Designing a minibinder for a Pseudoxanthomonas Hpt domain

A histidine sits amid greasy side chains and arginines on the helical surface of our target, an Hpt domain-containing protein from Pseudoxanthomonas. A 65-residue minibinder lays two helices across that surface. Every structure here is model-generated, and every effect on binding is predicted from those structures rather than measured.

Target sequence: MKMGREQTPPYPVLAALLGGDGRKMRSILRVFHLSVSKDIEAIEQAAARGQWFVVLRLAHRISIGCRQIGEERMAEELISDVVSAIECARTGAGSFARQFRGARHGLIQVLNLAEAYAAADELDSVA

Starting binder: MSRVEERYEALREFALIEMIKLISIYRRLNGGSMSPEEIEEAIELFEEDFEEWYEILMEVIEDDD

Here is the predicted structure of the unmutated complex.
């Protein structure tokens, strides 16, 4: 009954690292949101130019950030999906943008939660 | 500060494994070949990206009041 509902704090990995300091958590999540938002745009621009090393480098940057805030599943999915999207684009099986759409959607959901947490003072009432 | 150092080392280990995978993938995209200079440059760029995240984390941990 209590599992994953009202009792689980948001970002438990980050909270454990920062000792539950809500201000520090909001600062990290704010930087995460800004950095990843820019990197998503940069990935799509680089892919449109066929700059695949840049795409892989940006995906790696986003993956590091995701793991830092505890989004390990998203980090794994991102790398897998970006590699597949590059292969589809290079073999003509599809476009990078179409194949990247699922990962982009997942990242936007992660970003929306981070932004909401960073903006909300009430969510940091941890002892 | 062992929590921060333990987290840093765990994340660094994962980032290294991921970097090796991504360089291998990029070699395949380039027809299976990368010069030693290209490999060194790739490693430096991935390391810069990881170090940037660590610097941001440490700034938040140490600069807060």
């Amino acid at each position: 009954m209590k599992m994953g509902r009202e009792q689980t704090p948001p970002y438990p990995v980050l909270a454990a690292l920062l000792g539950g300091d809500g201000r520090k958590m909001r600062s990290i999540l704010r930087v995460f949101h800004l950095s990843v938002s820019k990197d998503i745009e940069a990935i799509e621009q680089a892919a449109a130019r066929g700059q695949w090393f840049v795409v892989l480098r940006l995906a790696h940057r986003i993956s590091i950030g995701c793991r830092q805030i505890g989004e390990e599943r998203m980090a794994e999915e991102l790398i897998s999906d970006v590699v597949s999207a590059i292969e589809c684009a290079r073999t003509g099986a599809g476009s990078f943008a179409r194949q990247f759409r699922g990962a982009r959607h997942g990242l936007i959901q992660v970003l929306n939660l981070a932004e909401a947490y960073a903006a909300a003072d009430e969510l940091d009432s941890v002892a | 500060m062992s929590r921060v150092e333990e987290r840093y080392e765990a994340l660094r280990e994962f980032a290294l494994i991921e970097m090796i995978k991504l360089i291998s993938i990029y070699r395949r995209l380039n027809g299976g070949s990368m010069s030693p200079e290209e490999i060194e440059e790739a490693i430096e760029l991935f390391e810069e990206d990881f170090e940037e995240w660590y610097e941001i984390l440490m700034e938040v941990i140490e600069d807060d009041d």

The histidine is target H60. Each step makes one or more swaps in the running best, which at first is the starting binder.

Q: What do F14Y, Y26W, L57K and D64E together do to affinity for the target?

A: They sharply reduce predicted affinity. In the starting binder, F14 rests on target R67, Y26 on target F53 and L56, and L57 on target L17 and I28. The variant cannot be placed reliably, so contacts do not reveal which swap is responsible.

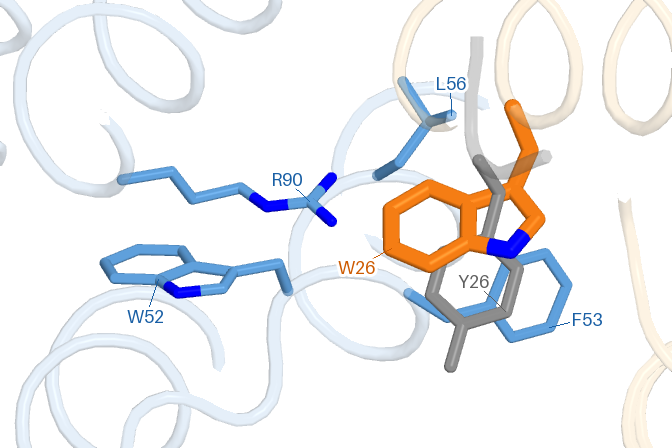
Y26W beside target W52, F53, L56 and R90, with the old side chain gray, the new one orange and target residues blue. The close-ups each come from a single predicted structure, whose polar contacts are dashed; the text counts only contacts that most of the models share.

Q: Could F14I, K21H, F46G and E52P cost the binder some of its grip?

A: Yes, the modelled grip loosens greatly. Glycine gives up F46's packing against target F53, R57 and H60, and proline removes E52's salt bridge to target R61. Both also tend to destabilize helices, which may compound the damage.

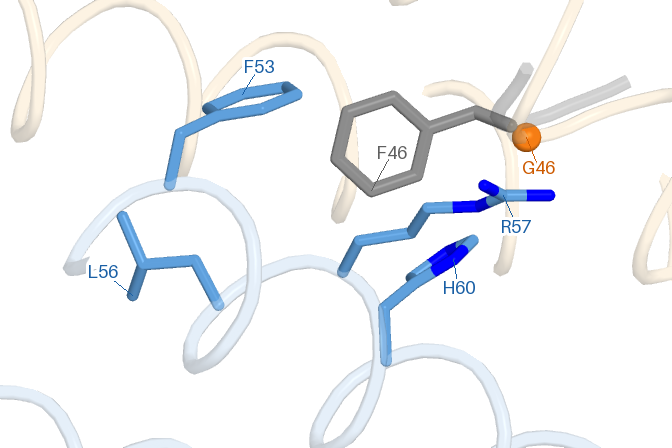
F46G with target F53, L56, R57 and H60.

Q: Does I61E damage binding?

A: It does; predicted binding suffers. Near the end of the binder's second helix, glutamate keeps the backbone hydrogen bond to target K24 but loses isoleucine's contact with target L18. A charge probably suits that greasy neighbor poorly.

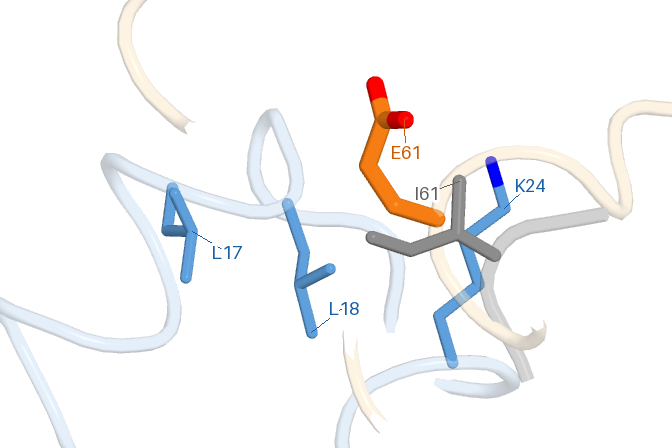
I61E near target L17, L18 and K24.

Q: Is it fair to say that the L22I variant outperforms the running best?

A: No, it is predicted to underperform. In the first helix, isoleucine still touches target H60 and I79 and adds L56, but binder E18 loses its hydrogen bond to H60. Branching closer to the backbone may disturb that neighboring interaction.

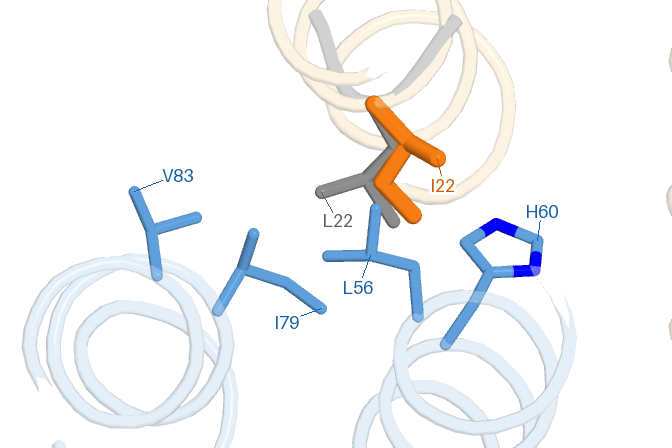
L22I among target L56, H60, I79 and V83.

Q: Does the L57N variant lose affinity?

A: No, it gains predicted affinity and becomes the running best. This second-helix position lets go of target L17, keeps target I28 and forms a hydrogen bond to target Q68. A small amide seems well suited to a spot where greasy and polar surfaces meet.

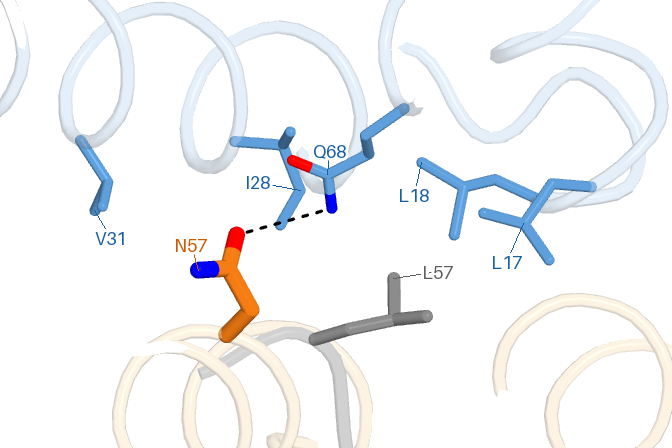
L57N with target L17, I28 and Q68.

Q: What do R3E, Y26E, L29I and L45F do to affinity?

A: They cut it steeply in the prediction. Binder position 3 loses its hydrogen bonds to the target backbone, position 26 leaves target F53, and position 29 leaves target I86 and R90. Binder F45 keeps leucine's partners, so the trouble may lie at the ends of the first helix.

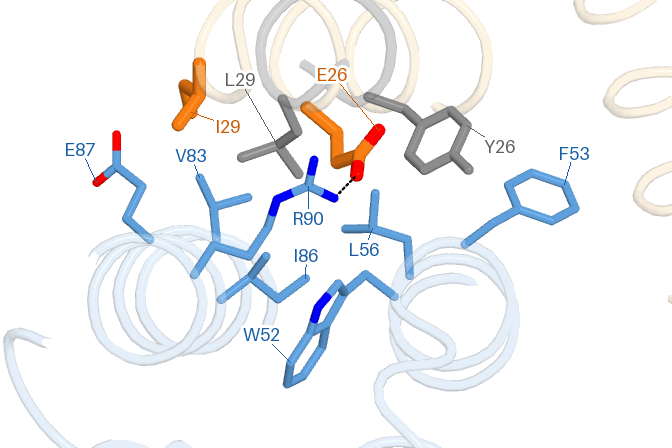
L29I and Y26E near target F53, L56, I86 and R90.

Q: Could F46L loosen the binder's grip?

A: No, the computed grip stays about the same, and the swap is not kept. Leucine reaches target F53, R57 and H60 just as phenylalanine does, suggesting that a hydrophobic side chain serves here without needing a ring.

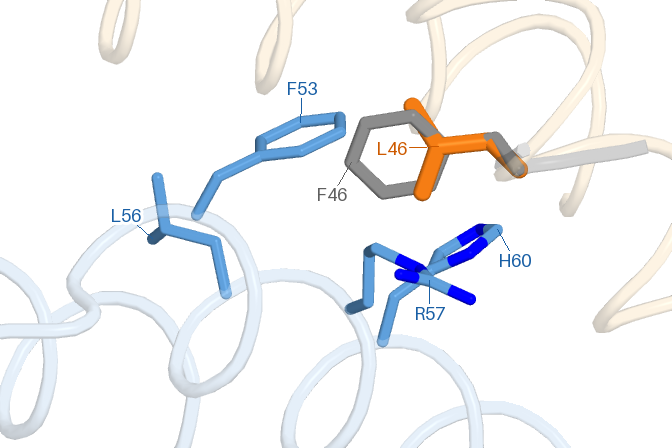
F46L facing target F53, L56, R57 and H60.

Q: Do Y8S, L22M, R28K and D63N harm binding?

A: They do; modelled binding suffers badly. The binder loses Y8's hydrogen bond to target Q68 and the salt bridges from R28 and D63 to target E87 and R23. Methionine preserves the packing at position 22, yet binder E18 loses its hydrogen bonds to target H60 and S63. Any of these losses could contribute.

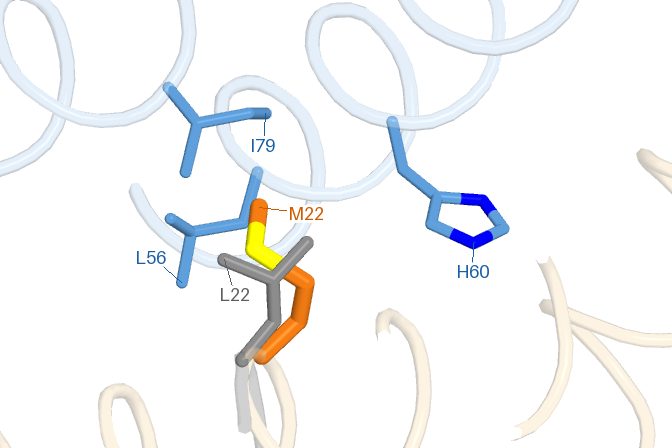
L22M beside target L56, H60 and I79.

Q: Does a variant with F46L, D49A, D64A and D65S outperform the running best?

A: Yes, it is predicted to bind better, and all four swaps carry forward. Binder A49 and A64 lie against target R57 and K24 without the former salt bridges, L46 keeps its position's partners, and S65 only grazes the target. Alanine favors helices, and shedding aspartates may ease repulsion within this acidic binder, but no single swap can take the credit.

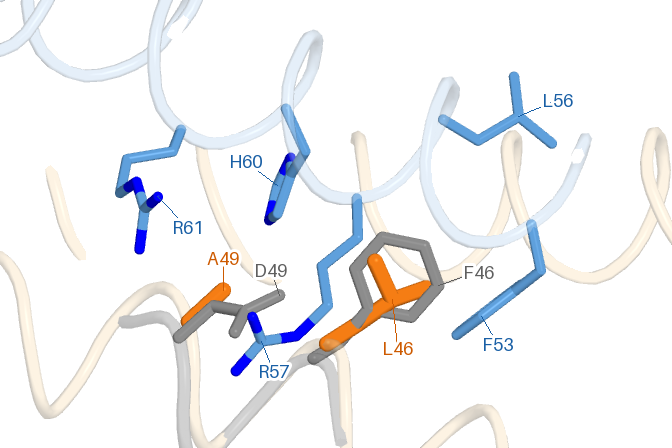
F46L and D49A with target F53, R57, H60 and R61.

Q: It may seem a basic question, but what does A10K do to affinity?

A: It greatly reduces expected affinity. Neither side chain at this first-helix position steadily touches the target, so direct contacts offer no explanation. Elsewhere, binder R7 loses its hydrogen bond to the backbone of target L17, hinting at an indirect effect.

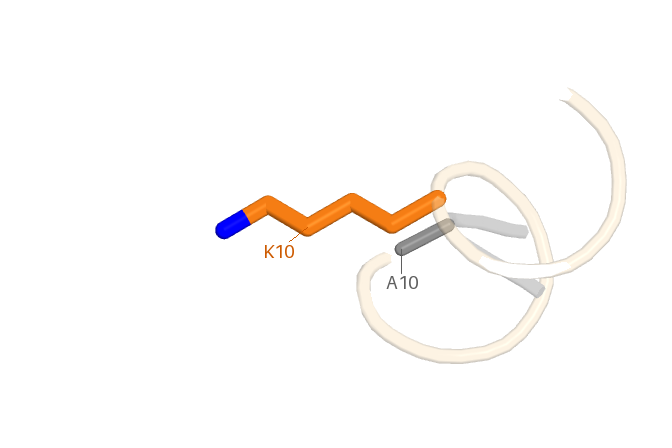
A10K, with no target residue close enough to draw.

Q: Could I25N cost the binder some grip?

A: Yes, the predicted grip weakens a great deal. Asparagine keeps isoleucine's contact with target V83 and even hydrogen bonds to target H60, but the binder shifts and its Y8 parts from target L17 and Q68. The new bond may come at the expense of the overall fit.

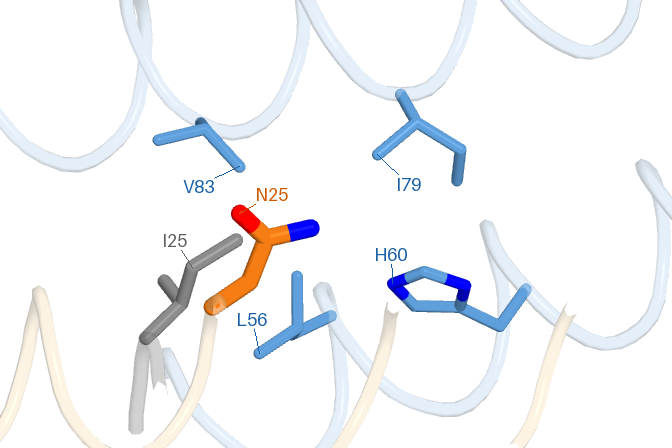
I25N among target L56, H60, I79 and V83.

Q: Is E18M damaging to binding?

A: It is; computed binding falls drastically. In the middle of the first helix, glutamate hydrogen bonds to target H60 and S63 while leaning on target I79. Methionine has similar reach but no carboxylate, which may be why no dependable bound arrangement emerges.

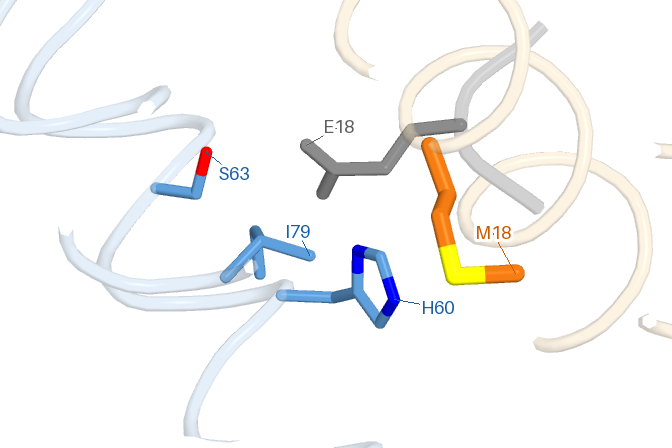
E18M with target H60, S63 and I79.

Q: Can we say that E18Q, L22F, L46N and A64G improve on the running best?

A: No, the variant is predicted to fall far short, and its placement is uncertain. Binder E18, L22 and L46 all touch target H60 in the running best, so changing their charge, bulk and polarity at once plausibly spoils the fit around it.

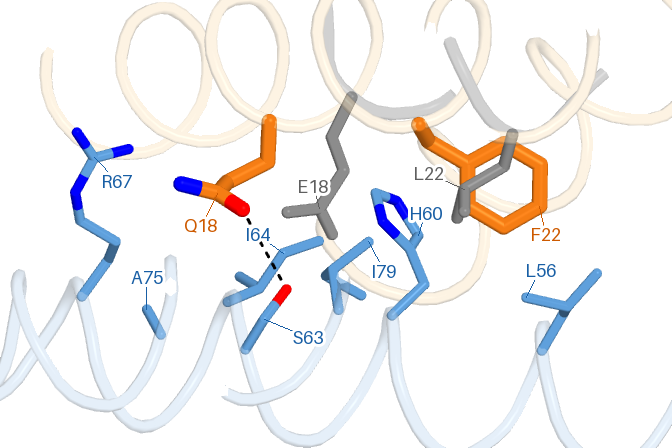
E18Q and L22F near target L56, H60, S63 and I79.

Q: Does the variant with E18I, Y26L, L29A and L45F lose affinity?

A: Yes, much of its predicted affinity is lost. Isoleucine cannot supply binder E18's side-chain hydrogen bonds, and alanine lacks binder L29's reach toward target I86 and R90. Without a trustworthy model of the complex, these remain possible causes.

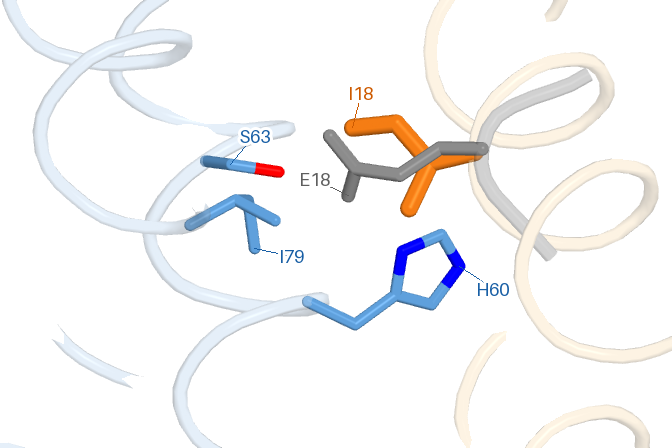
E18I, with the variant laid onto the earlier design's pose, beside target H60, S63 and I79.

Q: What does L22K do to affinity?

A: It lowers modelled affinity sharply. Lysine keeps target I79 but leaves target H60, and binder E18 loses its hydrogen bonds to H60 and target S63. As the isoleucine and methionine variants also suggest, leucine seems to help hold that glutamate against its partners.

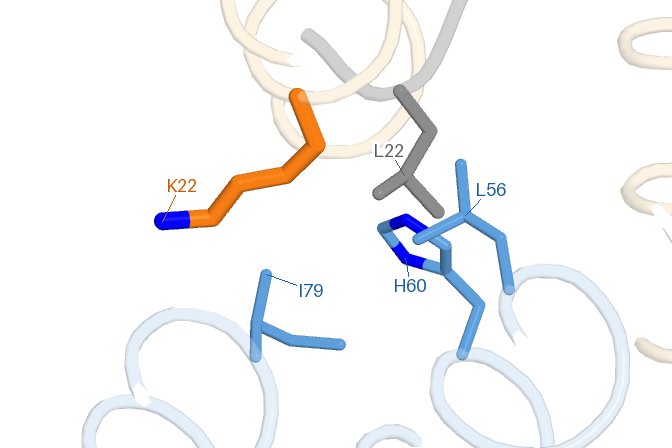
L22K facing target L56, H60 and I79.

Q: Could V4E, F14H, Y26W and E52K weaken the grip?

A: Yes, the expected grip is far looser. Binder E4 gains a salt bridge to target K24, and W26 reaches target W52. However, position 14 loses target S63 and I64, and position 52 loses its bridges to target R57 and R61, which probably repel the lysine.

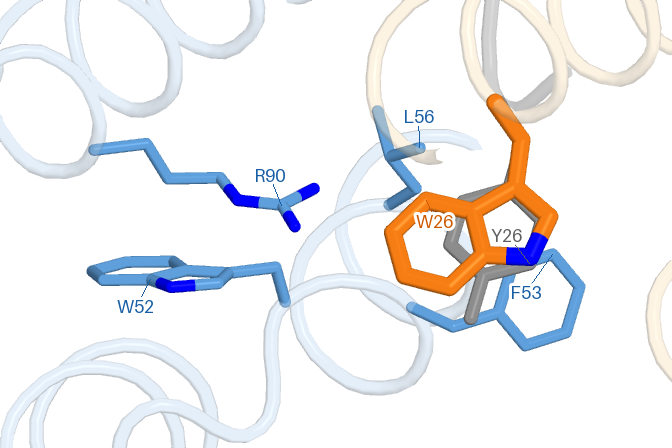
Y26W with target W52, F53, L56 and R90.

Q: Do V4D, L11I, L29F and E48R damage binding?

A: They do; predicted binding suffers severely. The swaps reshape two binder leucines that rest on the target and put a positive charge where E48 pairs with target R57. Repulsion or poor fit is plausible, but the complex is too uncertain to show new contacts.

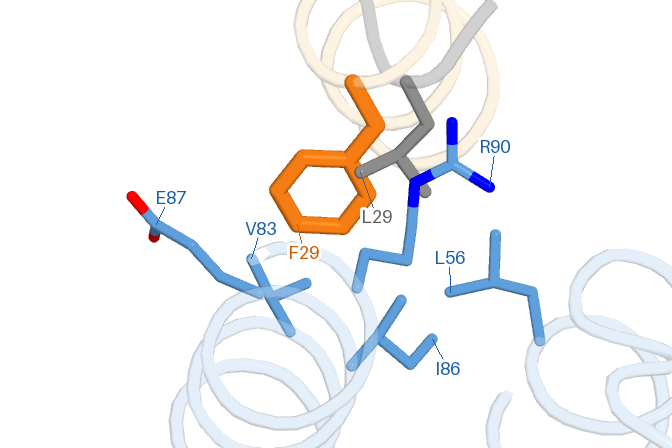
L29F near target V83, I86, E87 and R90.

Q: Would Y8L, Y26L, A42I and L45V outperform the running best?

A: No, computed binding is far poorer, with no clear docking position. Leucine cannot reproduce binder Y8's hydrogen bond to target Q68. The other swaps all alter side chains gathered around target F53, which may upset their fit.

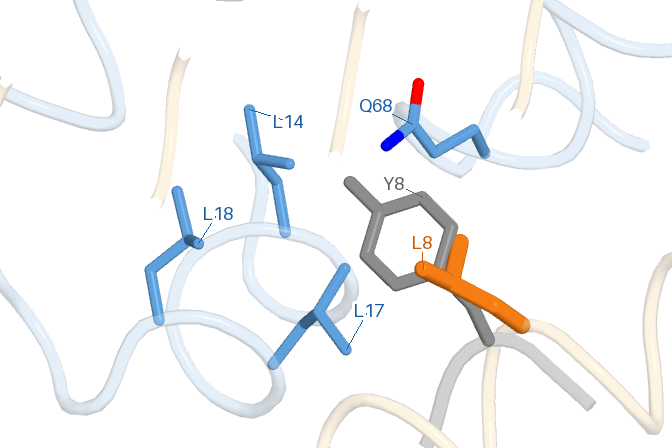
Y8L beside target L14, L17, L18 and Q68.

Q: Does the variant with L11V, E18D, L29A and A42V lose affinity?

A: Yes, the predicted loss is large. Aspartate keeps binder E18's charge but may be too short to reach target H60 and S63. Binder positions 11 and 29 also shrink, and with no reliable placement the causes cannot be separated.

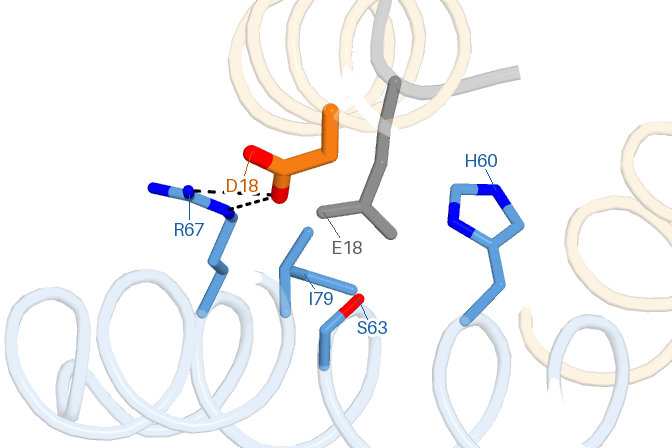
E18D with target H60, S63, R67 and I79.

The overall best design carries F46L, D49A, L57N, D64A and D65S, and is predicted to bind far better than the start, with a confidently modelled interface.

Final binder: MSRVEERYEALREFALIEMIKLISIYRRLNGGSMSPEEIEEAIELLEEAFEEWYEINMEVIEDAS

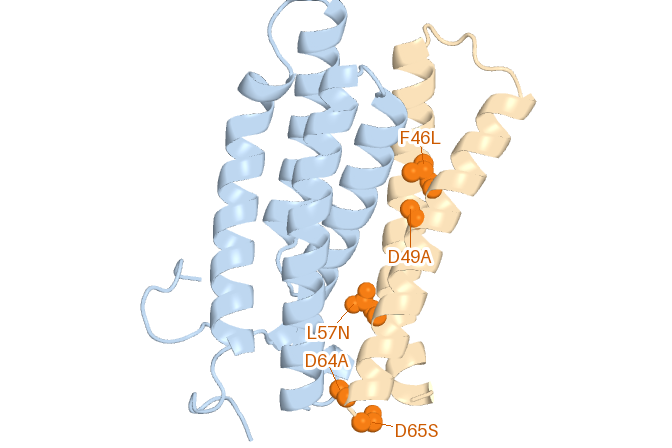
The final complex, with the target pale blue, the binder pale orange and side chains that differ from the start as orange spheres.

What does this target want from a binder? At the center, the predictions favor glutamate at binder position 18, hydrogen bonded to target H60 and S63, supported by leucine at 22, isoleucine at 25, and leucine or phenylalanine at 46. Toward one end, they favor asparagine at 57 for target Q68 and a hydrophobic residue at 61 for target L18.

Evidence from grouped swaps is less specific. It favors keeping binder F14 against target I64 and R67, Y26 against target F53, L29 against target I86, and E52 opposite target R57 and R61, while replacing aspartates 49, 64 and 65 with small neutral residues. The predictions argue against lysine at binder positions 10 or 22, asparagine at 25, glutamate at 61, and any of the tested replacements for E18.